# Shaping a nanobody against a START-like domain

The target is a START-like domain-containing protein from Flavobacteriales, possibly a single domain of it. Its binding site combines an acidic helix and the adjoining loop with a neighbouring patch of strands and loops.

Target sequence: MADKQKIELEFSVKSSVRILYQCLSTSTGLSEWFADDVTIKNDQARFEWDGSVEEAKILGKKQDLFIKYQMLEDEGTDYYFEFAIRIDPLTGDVGLFVTDFAEEDEVDEQSRLWESQINELRHILGG

Starting binder, a 113-residue nanobody: EVQLVESGGGVVQPGGSLRLSCVASRITSSLYRMAWYRQTPGNQRDWLATIMGRDRIFYADSVKGRFTVSRDNAKNTVYLQMNSLRPEDTALYYCRDRINNYWGQGTLVTVSS

The two are predicted to dock like this:
């Protein structure tokens, strides 16, 4: 397996923490922006893009704070992707933090993909 | 299994143009997320552009404004139009199916006078 590099991204999002977390952690929420169809059951997630299915497990979660996924292809590795929510204590602005891993020559593409995906999320949230 | 075949590479002078094609030959290939990369000897592959879904297209800063990606689903083909070519664009160009993680063989582009 090629070694993957960590990607860490931060986005401002205009939403309540609870609504944002629902978009990151539920079948209905993720189906609106992340994939064509998402099913989450018993800490397992099924993502579908144009008929192609990818499966993941939820490695950990805490309501309104974070959720961490690992694709089955990464099983047995330290690689994952994670959504985390933080609020700026001075302004009250909601921040969405994305952690992912990609091979060195794919980091730029994966980062642009996350930017595009989070823009779709902003659309469904009204901001 | 997916087979991706790039074509359209060749020798061109600086400032010239080339159009590369990537033909997918698998019944399950949707062309949903296809990318172009290039590689010079001794270096890692460089991402150039990705087309995803119906109308989302992303470019690396190094080629934005000069390269254009398009897709013809009826022909199972993705294109890379390269304009204003420079000697540093000389490389082996690959297409990639990002959903199924397949790579093509590559097509060579040489930009020289």
């Amino acid at each position: 397996m090629a070694d993957k590099q960590k990607i860490e991204l931060e986005f401002s999002v205009k939403s309540s923490v609870r609504i944002l977390y629902q978009c990151l952690s539920t079948s209905t929420g993720l189906s609106e922006w992340f994939a064509d169809d998402v099913t989450i059951k018993n800490d397992q997630a099924r993502f579908e893009w144009d008929g192609s299915v990818e499966e993941a497990k939820i490695l950990g979660k805490k309501q309104d704070l974070f959720i961490k996924y690992q694709m089955l292809e990464d099983e047995g590795t330290d690689y994952y992707f994670e959504f985390a929510i933080r609020i700026d204590p001075l302004t009250g602005d909601v921040g969405l933090f994305v952690t992912d891993f990609a091979e060195e020559d794919e980091v730029d593409e994966q980062s642009r993909l996350w930017e595009s995906q989070i823009n779709e999320l902003r659309h469904i949230l009204g901001g | 299994e997916v087979q991706l075949v790039e074509s359209g590479g060749g020798v061109v002078q600086p400032g010239g143009s080339l159009r590369l094609s990537c033909v997918a030959s698998r019944i399950t290939s949707s062309l949903y997320r296809m990318a172009w990369y290039r590689q010079t000897p001794g270096n890692q592959r460089d991402w150039l552009a990705t087309i995803m879904g119906r109308d989302r297209i992303f470019y690396a800063d190094s080629v934005k404004g000069r390269f254009t990606v398009s897709r013809d689903n009826a022909k199972n083909t993705v294109y890379l139009q390269m304009n204003s070519l420079r000697p540093e664009d000389t490389a082996l160009y690959y297409c990639r199916d990002r959903i199924n993680n397949y790579w093509g063989q590559g097509t060579l582009v040489t930009v020289s006078s």

Numbering runs sequentially along each chain and follows no antibody scheme. At the start, the binder's CDR1 loop meets target W49 and D50, while CDR2, CDR3 and the framework line the target from D105 to Q117. Every structure and outcome here is computed, and none is measured.

Each variant is built on, and compared with, the best design so far, called the template. All changes are to the binder.

## CDR2 and the target helix

Problem: Is the T50Q and R56H variant predicted to retain less affinity than the template?

Solution: Yes, it is predicted to retain less. In the template, binder T50 packs against and hydrogen-bonds to target E109, and binder R56 hydrogen-bonds to target Q117. The variant cannot be placed reliably, and neither change can be blamed alone. Both are dropped.

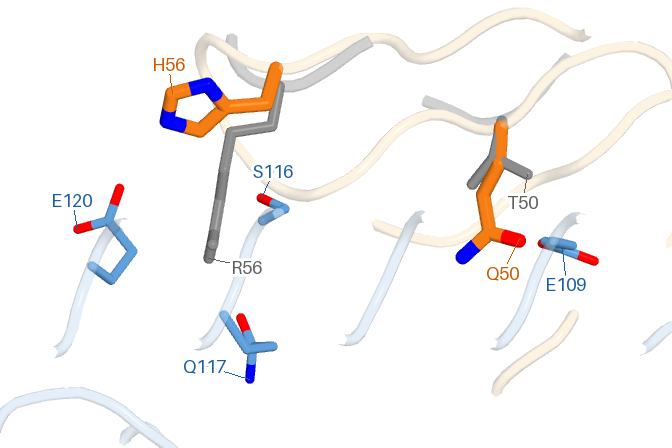
T50Q and R56H are overlaid on the earlier pose, with old side chains gray, new ones orange, and target E109, S116, Q117 and E120 blue. Each close-up shows one of several predicted models, with close polar atoms joined by dashes; the text follows the consensus of the predictions, so the two can differ.

Problem: May I ask whether L31M with M52Q is bad news for predicted binding?

Solution: No, it's good news. Binder M52 rests against target L113, whereas Q52 hydrogen-bonds to target Q117, a natural pairing of amides. Binder M31 grazes target D50, where L31 has no stable partner, and binder I99 gains packing against target W49. The credit cannot be divided, and both changes enter the template.

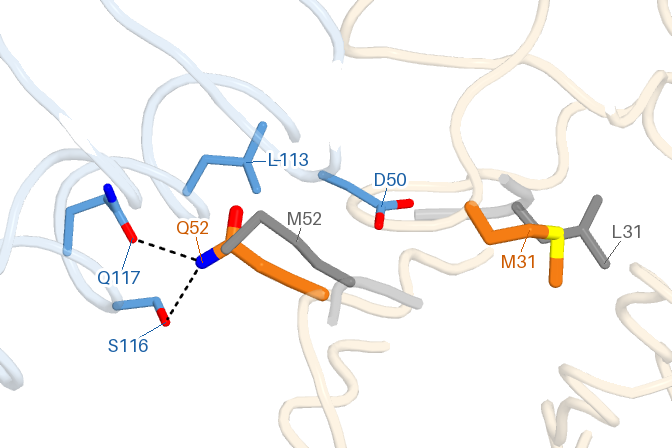
L31M and M52Q appear with target D50, L113, S116 and Q117.

## CDR3 and the target strands

Problem: Tighter or looser predicted binding after I99H?

Solution: Much looser. Binder H99 keeps isoleucine's contact with target W49 and also reaches S52 and E54, while new contacts appear elsewhere, including a salt bridge from binder R98 to target E106. These gains do not explain the loss, though a nonpolar side chain may suit the tryptophan better. The template keeps I99.

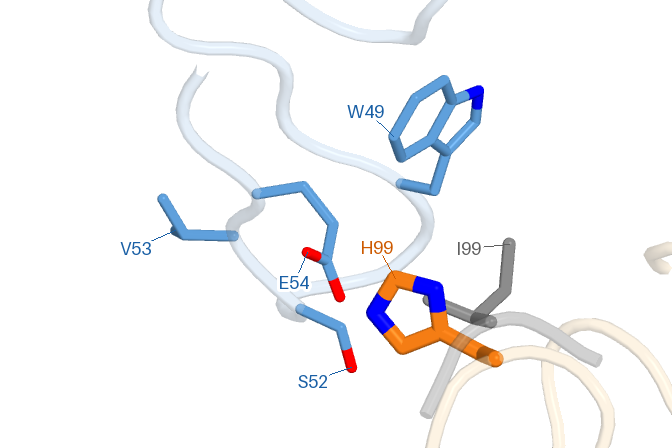
I99H appears with target W49, S52, V53 and E54.

Problem: If the R54I and I99H variant were made, would it be expected to lose grip?

Solution: Yes, its modelled grip loosens sharply. Binder position 54 has no lasting contact either way. Binder H99 trades target W49 for S52 and E54, hydrogen-bonding to the latter, and binder Q52 loses its bond to target Q117. Since I99H is costly alone, this says little about R54I. Neither is kept.

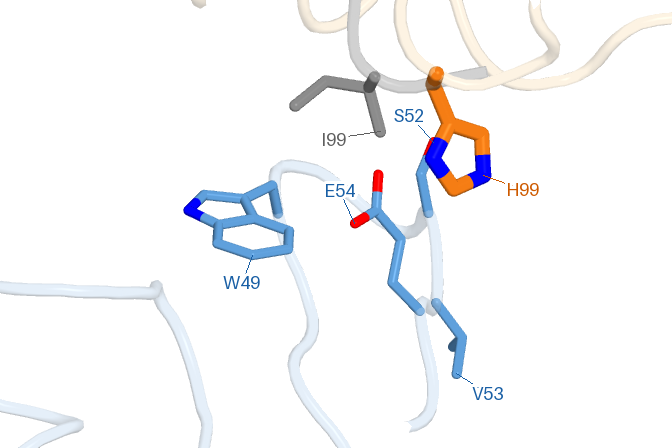
This variant's I99H appears beside target W49, S52, V53 and E54.

## CDR1 and the W49 patch

Problem: How does predicted affinity change with Y32N?

Solution: It falls steeply. Binder Y32 lies against target W49 and D50, and with asparagine there the complex has no dependable arrangement. The small amide probably cannot replace the broad surface of an aromatic ring. Y32 stays.

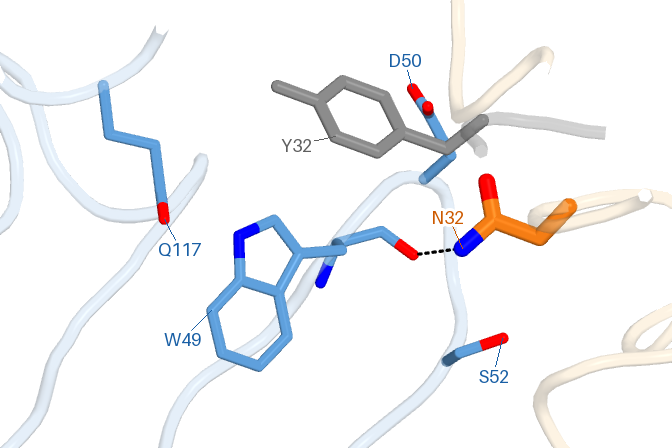
Y32N appears with target W49, D50, S52 and Q117.

Problem: Does the S30A and Y32R variant retain less predicted affinity than the template?

Solution: Yes, far less. Binder S30 only brushes target W49, D50 and S52, while Y32 supplies packing. The variant's placement is uncertain. Losing the ring is a plausible cause, given Y32N, but S30A may contribute. Both are dropped.

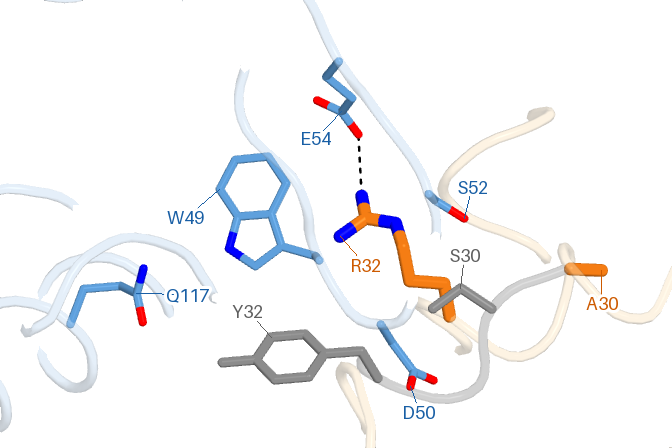
S30A and Y32R appear with target W49, D50, S52, E54 and Q117.

## The helix face from E109 to Q117

Problem: Is R98Q bad news for predicted binding?

Solution: Yes, very bad news. Binder R98 packs against target E109, forms a salt bridge with it and hydrogen-bonds to target Q110. Glutamine is shorter and neutral, and no trustworthy pose emerges. The ability to hydrogen-bond is apparently not enough here. The template is unchanged.

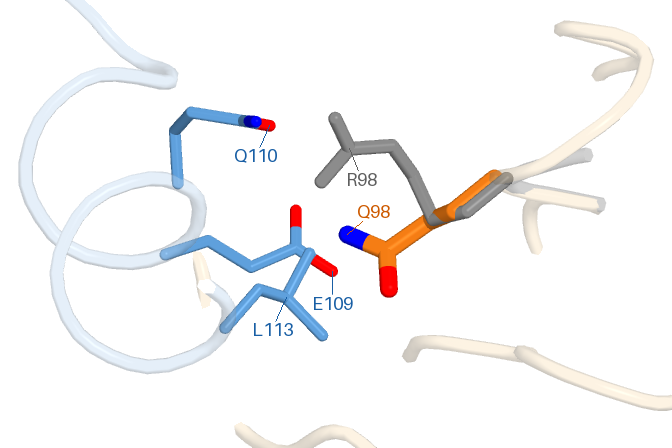
R98Q is overlaid on the earlier pose beside target E109, Q110 and L113.

Problem: Tighter or looser modelled binding after Q52I?

Solution: Looser. Binder Q52 hydrogen-bonds to target Q117, whereas isoleucine only skims target L113. A new hydrogen bond from binder R56 to target S116 does not make up the difference. Position 52 seems to favor a polar tip that can reach the helix, and Q52 stays.

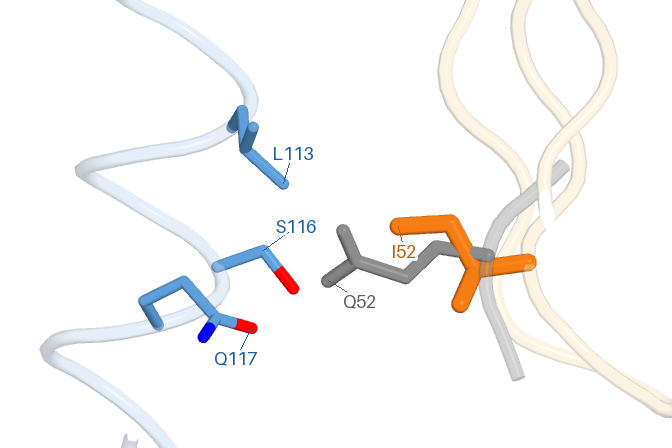
Q52I appears with target L113, S116 and Q117.

Problem: Would a variant with A35I and Y59H be expected to lose grip?

Solution: Yes, its predicted grip loosens greatly. Binder A35 lightly touches target E109, but I35 meets target D50 in a shifted pose. Binder Y59 has a backbone hydrogen bond to target R112, while H59 has no regular contact. Binder Y37 and Q44 also lose target E109 and D105, respectively. Added bulk at 35 may drive the shift, though neither change is tested alone. Both are dropped.

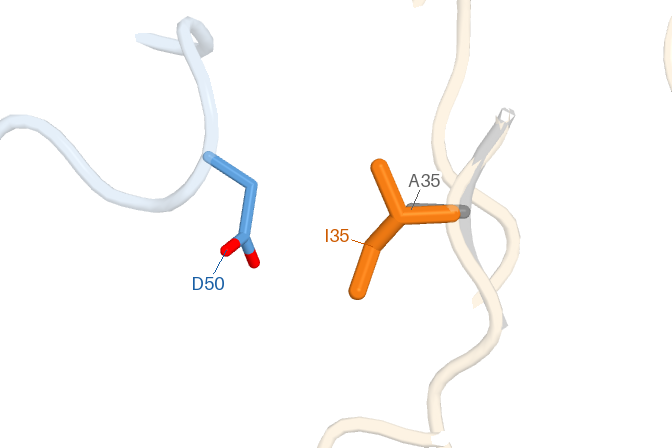
A35I appears near target D50, with the old binder overlaid on the new pose.

Problem: What happens to predicted affinity with R98H?

Solution: It rises. Binder H98 gives up arginine's salt bridge but still packs against target E109, still hydrogen-bonds to Q110 and now touches L113. Binder R96 takes over the bridge to target E109. The flat, polar ring may combine packing and hydrogen bonding in a way glutamine cannot. H98 enters the template.

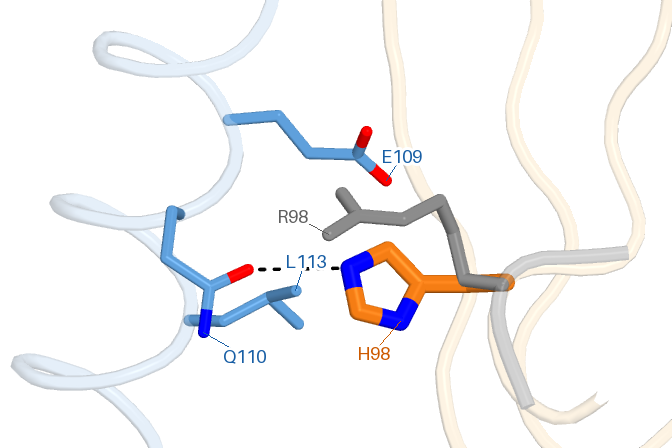
R98H appears with target E109, Q110 and L113.

## The edges of CDR3 and CDR2

Problem: Does I99H retain less predicted affinity than this updated template?

Solution: Yes, far less. Binder H99 exchanges isoleucine's packing on target W49 for hydrogen bonds to S52 and E54. Other contacts rearrange: binder H98 switches its hydrogen bond from target Q110 to E109, and binder R56 loses a salt bridge to target E120. Polar contacts again seem a poor substitute for a hydrophobic fit. I99 stays.

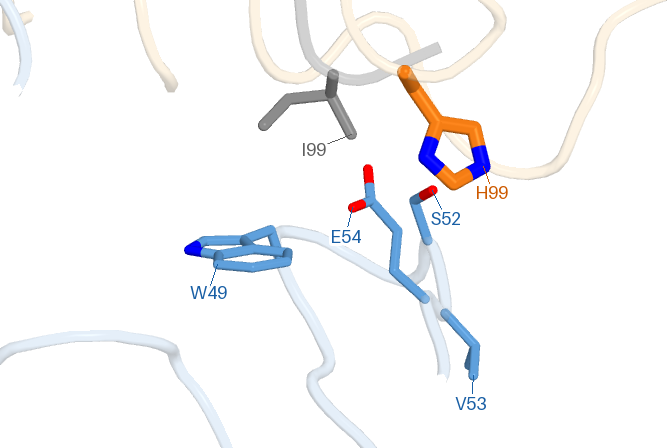
I99H is shown beside target W49, S52, V53 and E54.

Problem: May I ask whether D55S is bad news for modelled binding?

Solution: Yes, it's very bad news. Neither aspartate nor serine at binder position 55 holds a consistent contact with the target, so the contacts offer no explanation. An effect on the shape of CDR2 is one possibility. D55 stays.

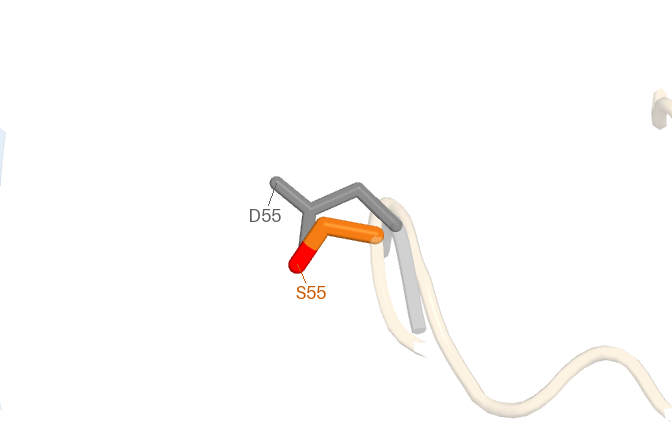
D55S appears with the old binder overlaid on the new pose and no target residue close enough to draw.

## CDR1 and its neighbouring loops

Problem: Tighter or looser predicted binding after R33P and R54I?

Solution: Tighter. Binder P33 rests on target L113, as arginine does, and position 54 still lacks a steady partner. Nearby, binder T28 and S29 gain backbone hydrogen bonds to target D50, and S29 also bonds to target D36, although binder Q44 loses packing on target E104. Proline's rigidity may settle CDR1, but its effect is not isolated. Both changes enter the template.

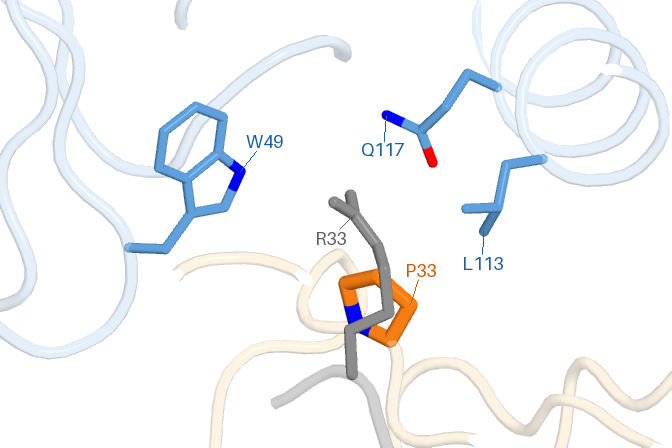
R33P appears with target W49, L113 and Q117.

Problem: If the S29G and H98V variant were made, would its predicted grip loosen?

Solution: Yes, considerably. In the template, binder S29 bonds to target D36 and D50, while binder H98 bonds to target Q110 and leans on L113. Neither replacement can form side-chain hydrogen bonds, and glycine adds flexibility. The variant has no convincing placement, and either change could be responsible. Both are dropped.

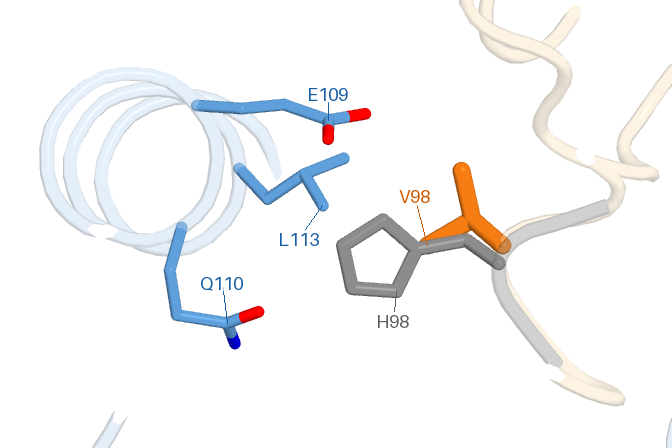
H98V is overlaid on the earlier pose beside target E109, Q110 and L113.

Problem: How does predicted affinity respond to M34L and F58Y?

Solution: It rises. Binder position 34 makes no sustained contact before or after, and binder Y58 covers target R112, L113 and S116 just as phenylalanine does. Binder T50 even loses its hydrogen bond to target E109, and binder R56 its packing on target E120. The contacts leave the gain unexplained. Both changes enter the template.

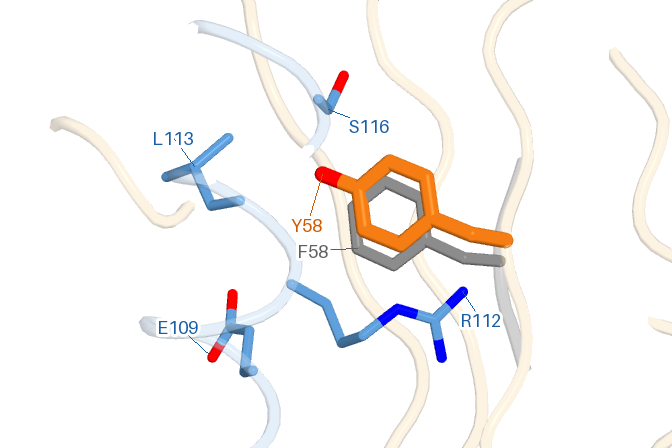
F58Y appears with target E109, R112, L113 and S116.

Problem: Does the I27P and Y32R variant retain less predicted affinity than the template?

Solution: Yes, much less. Binder position 27 grazes target D50 either way. Binder R32 replaces tyrosine's packing with a salt bridge to target D50 and hydrogen bonds to S52 and the W49 backbone. Binder R26 gains a bond to the target D50 backbone, but binder T28 loses its bonds to that residue, and binder M31 leaves target F34. Charge pairing may not replace the ring, though proline could also disturb the loop. Neither is kept.

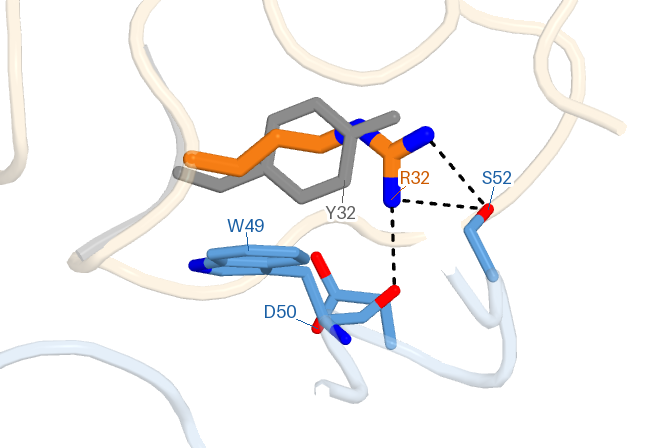
Y32R appears with target W49, D50 and S52.

## The whole interface

The best design carries L31M, R33P, M34L, M52Q, R54I, F58Y and R98H. It is predicted to bind far better than the starting nanobody, with a confidently modelled interface.

Final sequence: EVQLVESGGGVVQPGGSLRLSCVASRITSSMYPLAWYRQTPGNQRDWLATIQGIDRIYYADSVKGRFTVSRDNAKNTVYLQMNSLRPEDTALYYCRDHINNYWGQGTLVTVSS

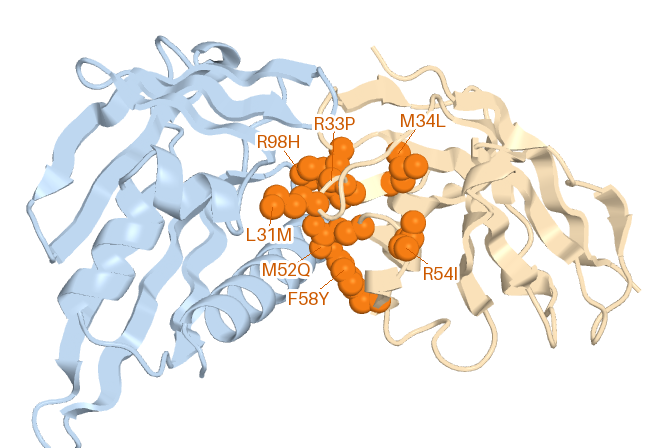
The final complex shows the target in pale blue and the binder in pale orange, with side chains that differ from the start as orange spheres.

Around target W49 and D50, the predictions favor an aromatic ring at binder position 32 and a nonpolar side chain at 99. Small polar T28 and S29 supply hydrogen bonds, while binder M31 lies across target W33, F34 and A35.

Along the helix, they favor an amide at binder 52 for target S116 and Q117, and histidine at 98 for target E109, Q110 and L113. Binder P33 and the aromatics Y37, W47 and Y58 add packing. Binder R45, R56 and R96 pair with the target's acidic residues, although none of these is tested alone.

The predictions argue against binder H99, Q98, I52 and S55, against removing the ring at 32, and against the pairs T50Q with R56H, A35I with Y59H, and S29G with H98V. Even on this acidic site, they favor keeping well-fitted packing over simply adding charges or hydrogen bonds.